Q: A lone lysine stands out in a mostly nonpolar patch of arsenate reductase from Pseudomonadota. What suits a nanobody to this site?

The target is: MNTVIYGIPNCDSVKKARSWFESQDLSYTFIDFRKTAPSPLQVGNWIAAVGEKVLLNKRSTTWKNLSDDDRLKAEKGNALALLVAHPTLIKRPVLEHEGATTVGFNATDYATKFGR

The starting nanobody is: EVQLVESGGGLVQPGGSLRLSCAASGFRFRYAAMSWVRQAPGKGLEWIGRIYGSGNTDYNPSLESLVTISRDNSKNTLYLQMNSLRAEDTATYYCARVNYVLLGLLELGLDYWGQGTTVTVSS

This is the structural model for those sequences.
């Protein structure tokens, strides 16, 4: 059973997710987006699972600084290249567990998923 | 092998409703994004919408009030509910699997298609 949390270590929601796993004595692997950028295949699988509207962090400074053309591409449902090029646009944490993907931290949802 | 089989097409009167089904096999359906596309006689392809593994949907804005896409992951089945049908909704309707890597390279980004099911709206 493999559990992976992707994100940026100093992000509040990532810290909450990791602390939750540790409080439950549950194992996980953490992957820092800045050290190991996600591949096009990984991002494509995340988009297929949750949708780019859910995955895209429009509150980030990176989003606010995009050209109008790049924002238009992402809003037309073709965000793959943008998210691969700018991992900070990916909402975090991304949780992969037993083939399922979720985005963001919610303690109740995590408890349900892990039977707690 | 990936297989997609549409069903539920047929003749329906204007104002009627119809639900199309797409049975999927040969891949992990529950984690795949899926689309419905239609082609009216003598016309090009028209994208209807997309549903993600989560159940979230995106629709062609011009069709959003007419259609609902849903899925039943336990049955590996994709659905298209159509209401208030009009003669202009006469078309062959296809289900297809979304490939997001191809979407970055090709306009449609649909790697596997069903054979289609025909809907005729006529009094």

A: The structures and changes in binding that follow are all predictions, not measurements. Numbering runs sequentially along each chain, without an antibody scheme. Every replacement is in the binder, and the parent is the best design so far.

Q: Does binding survive Leu103 to Ala, in CDR3?

A: Yes, and it is predicted to improve greatly. The starting design has no reliable placement on the target, whereas this variant settles with Ala103 just grazing target Asn78. Leucine may be too bulky there. This becomes the parent.

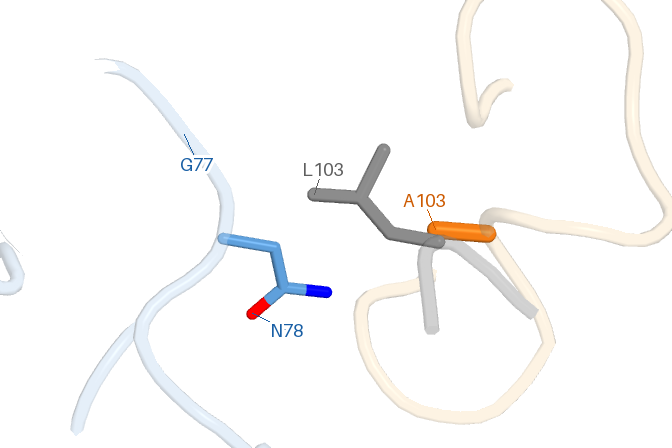
Leu103 to Ala near target Gly77 and Asn78, with the old side chain gray, the new one orange and target residues blue. The close-ups each come from a single predicted structure, whose polar contacts are dashed; the text follows the consensus of the predictions, so the two can differ.

Q: Would Ala32 to Ile, in CDR1, strengthen the grip?

A: No, the modelled grip weakens, so Ala32 stays. Either side chain only brushes target Ala48, and binder Val101 gains packing against target Leu41. These contacts don't explain the loss.

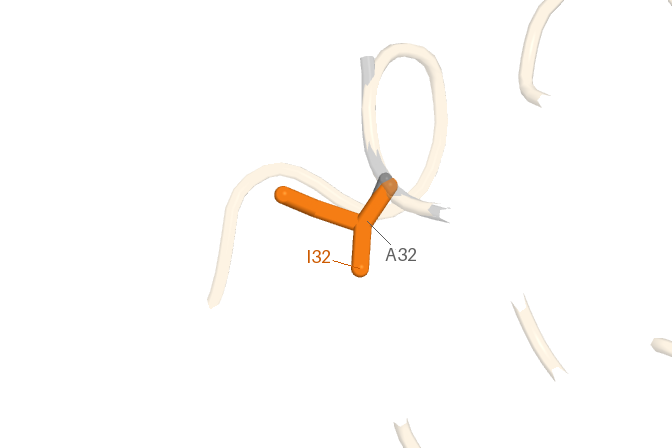
Ala32 to Ile, with no target residue near enough to draw.

Q: Might Tyr100 to Phe, in CDR3, bind more poorly?

A: No, predicted binding is similar, and the parent stands. Both rings rest against target Ile47 and Ala48, suggesting that the hydroxyl is dispensable. Elsewhere, binder Tyr52 gains contact with target Ile47, while hydrogen bonds to the backbone of target Ala49 and Glu98 are lost.

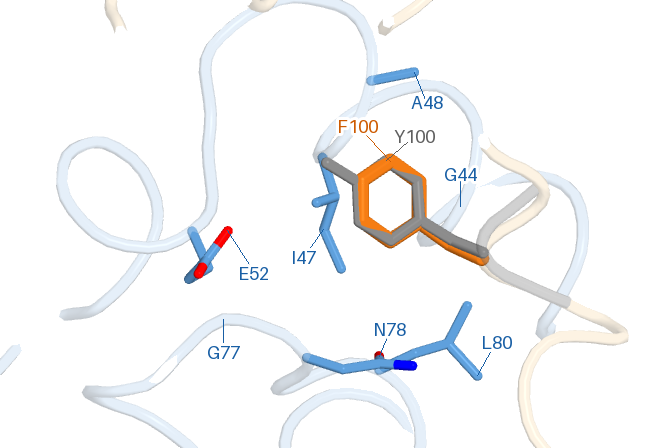
Tyr100 to Phe beside target Gly44, Ile47 and Ala48.

Q: With Tyr31 to Arg in CDR1 and Ser54 to Ala in CDR2, how would the binder fare?

A: It is expected to beat the parent. Tyr31 hydrogen-bonds to the backbone of target Glu98 and lies against target Gly99 and Ala100; Arg31 only skims the surface. Ala54 lacks serine's side-chain hydrogen bond to target Ala49 but keeps the backbone one. Thinner contacts don't account for the gain, and neither replacement can be credited alone. Both carry forward.

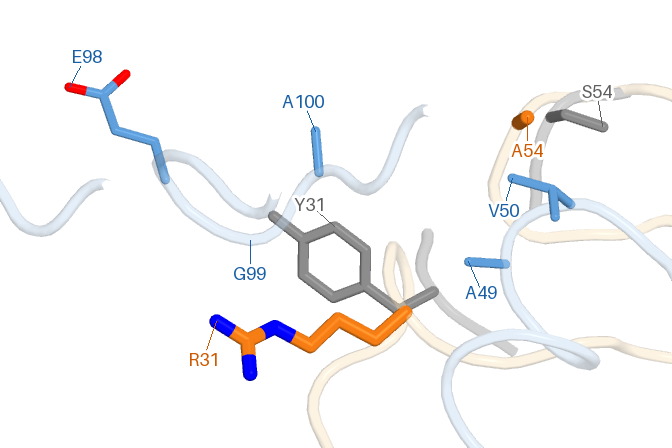
Tyr31 to Arg and Ser54 to Ala, with target Ala49, Glu98, Gly99 and Ala100.

Q: Does binding survive Ala32 to Arg intact?

A: No, it is computed to weaken, and Ala32 remains. Arginine, like alanine, makes only glancing contact with target Ala48. Since isoleucine also loses, this position may prefer a small residue.

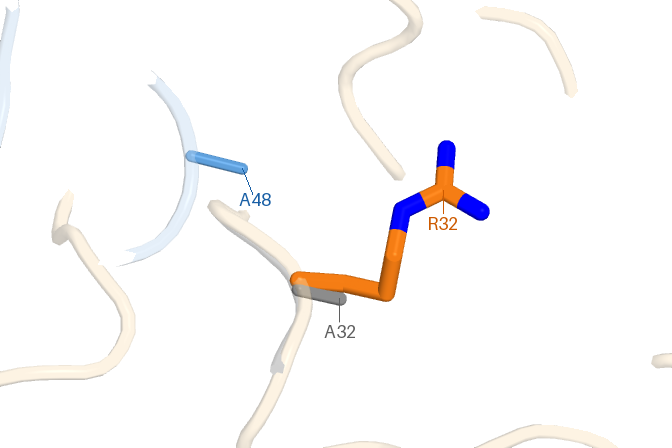
Ala32 to Arg next to target Ala48.

Q: Would Tyr52 to Arg, in CDR2, tighten the hold?

A: No, the predicted hold is far weaker, so the parent stays. Tyr52 covers target Ala48, Val50 and Gly51, while the arginine variant has no dependable pose. A flexible, charged chain is probably a poor substitute for a ring on this nonpolar surface.

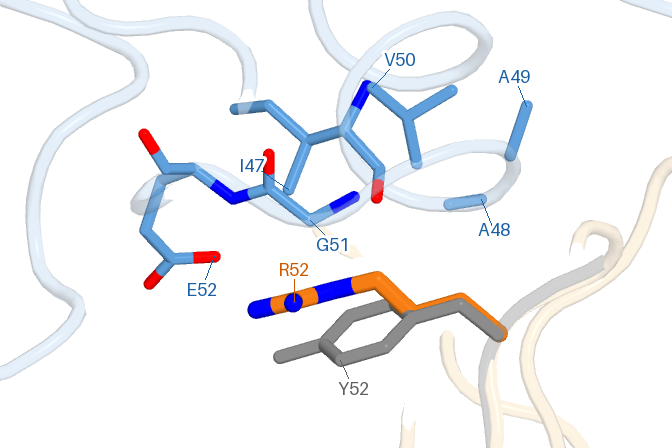
Tyr52 to Arg laid onto the parent's pose, by target Ala48, Val50 and Gly51.

Q: Might Arg31 to Phe, Gly53 to Ala and Tyr100 to Phe together bind more poorly?

A: No, better binding is expected. Phe31 trades arginine's light touches for packing against target Gly99. In CDR2, Ala53 keeps glycine's backbone hydrogen bonds with target Ala48 and Ala49 and adds packing against the latter. Phe100 stays on target Ile47 and Ala48, and binder Asp58 now leans on target Lys53. Closer nonpolar contact plausibly helps, though the trial isolates no single replacement. All three enter the parent.

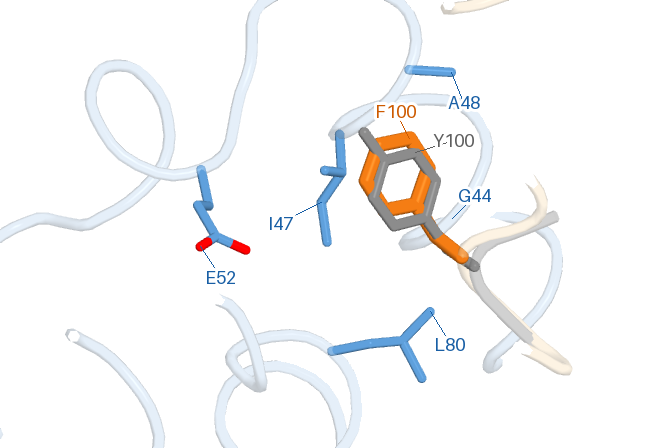
Tyr100 to Phe among target Gly44, Ile47, Ala48 and Leu80.

Q: Were the binder to carry Tyr52 to Leu, how would it compare?

A: Far worse than the parent, by prediction, so Tyr52 stays. Leucine reaches target Ala48 and Val50 but misses Gly51. Binder Ala53 loses its hold on target Ala49, and binder Asn56 its hydrogen bond to target Val50. New contacts, binder Arg50 with target Glu52 and binder Val101 with target Pro40, don't compensate. The flat ring may help seat the whole loop.

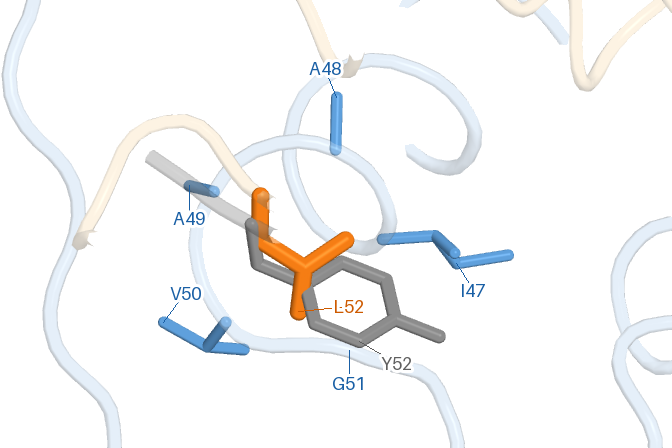
Tyr52 to Leu facing target Ala48, Val50 and Gly51.

Q: Does binding come through Phe100 to Tyr and Leu106 to Asp, both in CDR3, intact?

A: No, it weakens in the model, and neither is kept. Tyr100 retains the packing on target Ile47 and Ala48 and adds Gly44. Binder position 106 has no lasting target contact either way. Because tyrosine and phenylalanine are comparable in an earlier trial, suspicion falls on the aspartate, but the contacts offer no explanation.

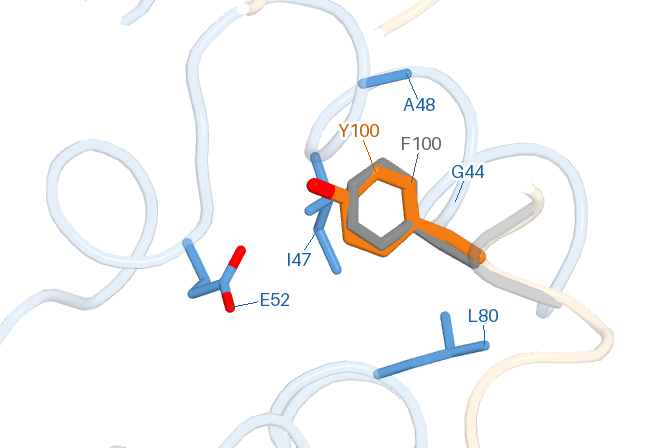
Phe100 to Tyr near target Gly44, Ile47 and Ala48.

Q: Would Tyr52 to Gly, Ala54 to Val and Phe100 to His strengthen the grip?

A: No, predicted binding falls steeply, and the parent stands. With no trustworthy pose, neither the ring packing around target Ala48 nor the backbone bond from binder position 54 to target Ala49 can be traced. Removing the ring at binder position 52 is a plausible cause, though the other replacements may contribute.

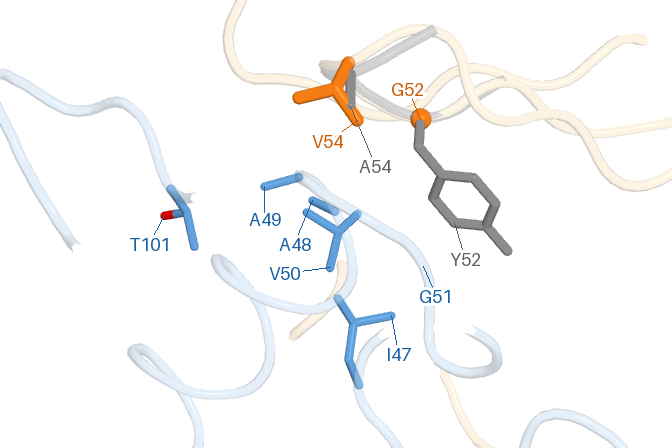
Tyr52 to Gly and Ala54 to Val laid onto the parent's pose, along target Ile47 through Gly51.

Q: Might Ala33 to Glu in CDR1, with Asn56 to Phe in CDR2, bind more poorly?

A: Yes, much poorer binding is expected, so both are dropped. In the parent, Ala33 sits against target Ala48 and Asn56 hydrogen-bonds to the backbone of target Val50. The variant cannot be placed with confidence. Glutamate may bury a charge, and phenylalanine's side chain cannot make that bond; either could be responsible.

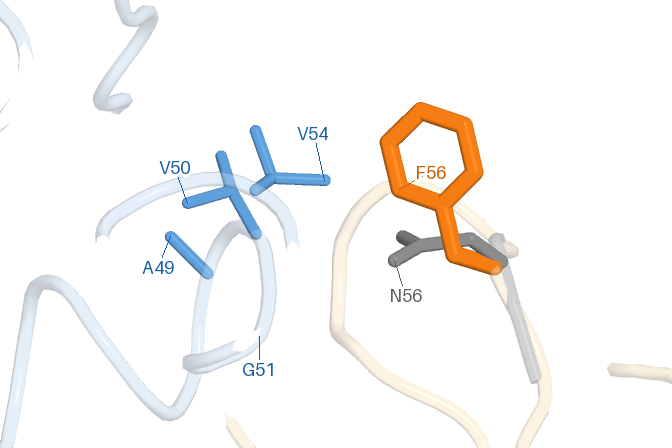
Asn56 to Phe laid onto the parent's pose, near target Val50, Gly51 and Val54.

Q: How would a binder carrying Ala53 to Val and Phe100 to Trp fare?

A: It is predicted to fall far below the parent, which stays. Trp100 keeps phenylalanine's packing and adds hydrogen bonds to target Glu52 and Asn78. Val53 presses on target Ala48 and Ala49 but loses the backbone bond to the latter, and binder Asp58 stops packing against target Lys53. Branched valine may push CDR2 out of place, although tryptophan cannot be cleared.

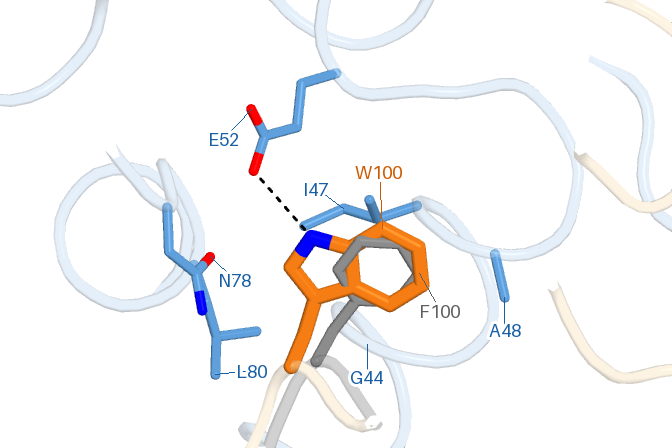
Phe100 to Trp with target Ile47, Ala48, Glu52 and Asn78.

Q: Does binding survive Ala33 to Leu with Tyr52 to Phe?

A: No, computed binding weakens sharply, and the pair is set aside. Leu33 still meets target Ala48, and Phe52 adds target Ile47 to tyrosine's contacts. Binder Arg50 gains a salt bridge to target Glu52. However, binder Ala53 loses its bond to target Ala49, while binder Phe100 and Asp58 lose packing on target Ala48 and Lys53, respectively. This suggests crowding around target Ala48.

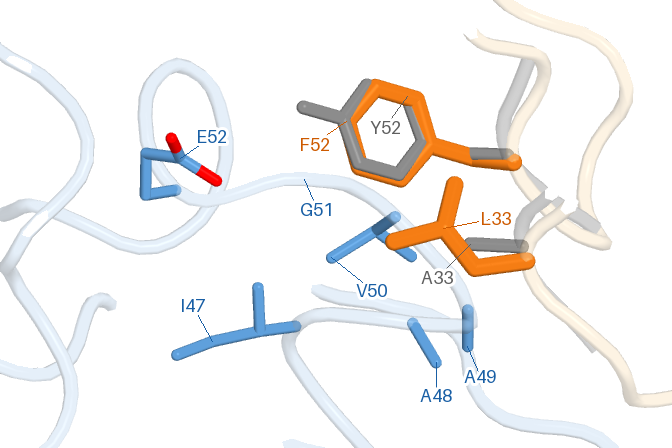
Tyr52 to Phe and Ala33 to Leu around target Ile47, Ala48 and Val50.

Q: Would Tyr52 to Phe alone strengthen binding?

A: No, predicted binding stays roughly where it is, and the parent keeps tyrosine. Phenylalanine covers the same target Ala48, Val50 and Gly51, so the ring seems to matter more than the hydroxyl. Binder Arg50 again gains its salt bridge, and binder Asp58 loses its packing. This points to Leu33 as the main liability in the previous trial.

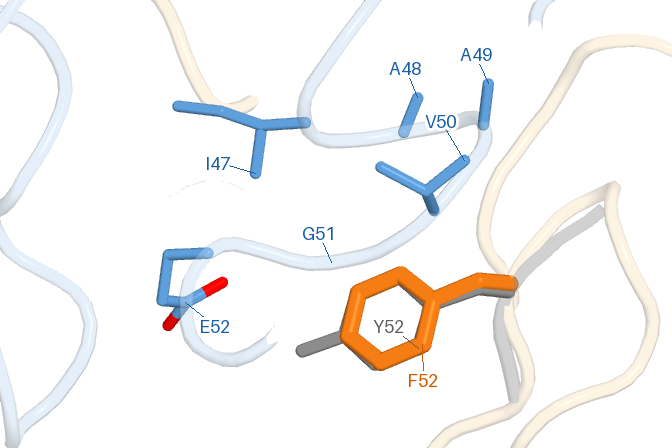
Tyr52 to Phe over target Ala48, Val50 and Gly51.

Q: Might Tyr52 to Arg bind more poorly in the present parent?

A: Yes, far poorer binding is expected again, and Tyr52 remains. Its packing on target Ala48, Val50 and Gly51 gives way to an uncertain pose. The replacements adopted since apparently don't relieve the need for a ring.

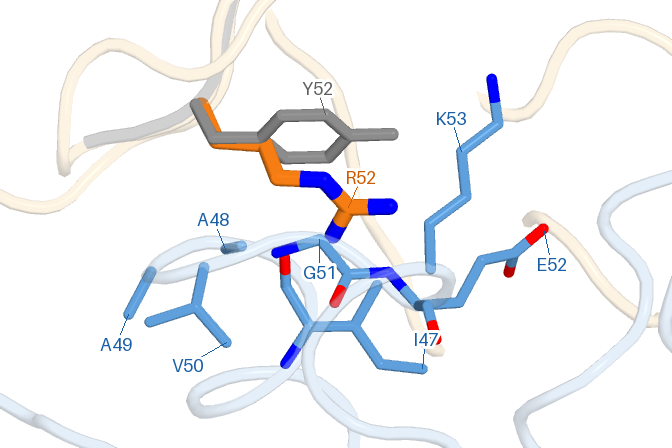
Tyr52 to Arg laid onto the parent's pose, alongside target Ile47 through Lys53.

Q: Were the binder to carry Ala53 to Val and Asn56 to Val, how would it do?

A: Much worse than the parent, the model predicts, so neither is adopted. The parent's residues hydrogen-bond to the backbone of target Ala48, Ala49 and Val50, whereas the variant finds no convincing placement. Val53 may crowd that close approach, and Val56 has no polar side chain. Their effects cannot be separated here.

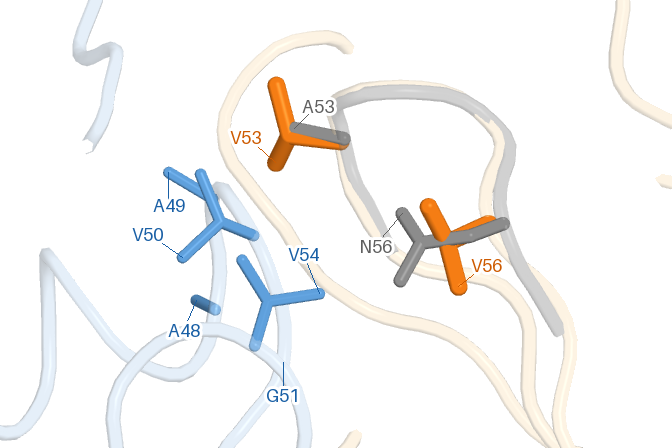
Ala53 to Val and Asn56 to Val laid onto the parent's pose, by target Ala48, Ala49 and Val50.

Q: Which design ranks best overall?

A: The one combining Tyr31 to Phe, Gly53 to Ala, Ser54 to Ala, Tyr100 to Phe and Leu103 to Ala. It is predicted to bind far better than the start, with a confidently modelled interface.

Its sequence is: EVQLVESGGGLVQPGGSLRLSCAASGFRFRFAAMSWVRQAPGKGLEWIGRIYAAGNTDYNPSLESLVTISRDNSKNTLYLQMNSLRAEDTATYYCARVNFVLAGLLELGLDYWGQGTTVTVSS

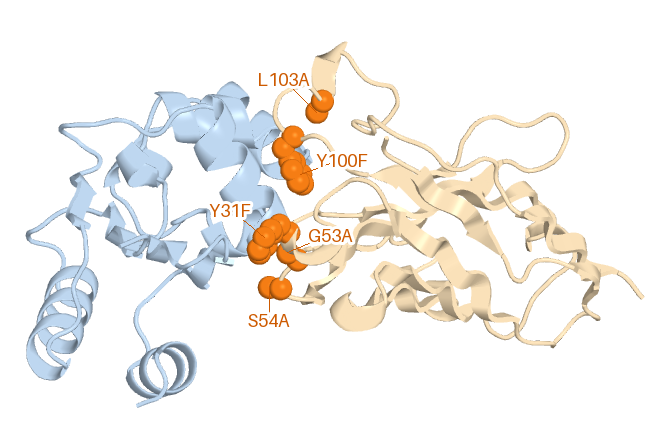
The final complex, with the target pale blue, the binder pale orange and side chains that differ from the start as orange spheres.

Q: What does this target want from a binder?

A: The predictions favor a close fit around target Ile47 through Gly51, made from flat rings and small residues. Tyrosine or phenylalanine suits binder positions 52 and 100, both meeting target Ala48, while binder Phe31 covers target Gly99. The binder's Ala53, Ala54 and Asn56 hydrogen-bond to exposed target backbone at the end of a helix, and its Asp58 forms a salt bridge with that lone lysine, target Lys53.

They also favor alanine at binder positions 32, 33 and 103. They argue against adding bulk there or losing the ring at binder position 52 and, less certainly because those replacements come in combinations, against valine at 53 or a nonpolar residue at 56.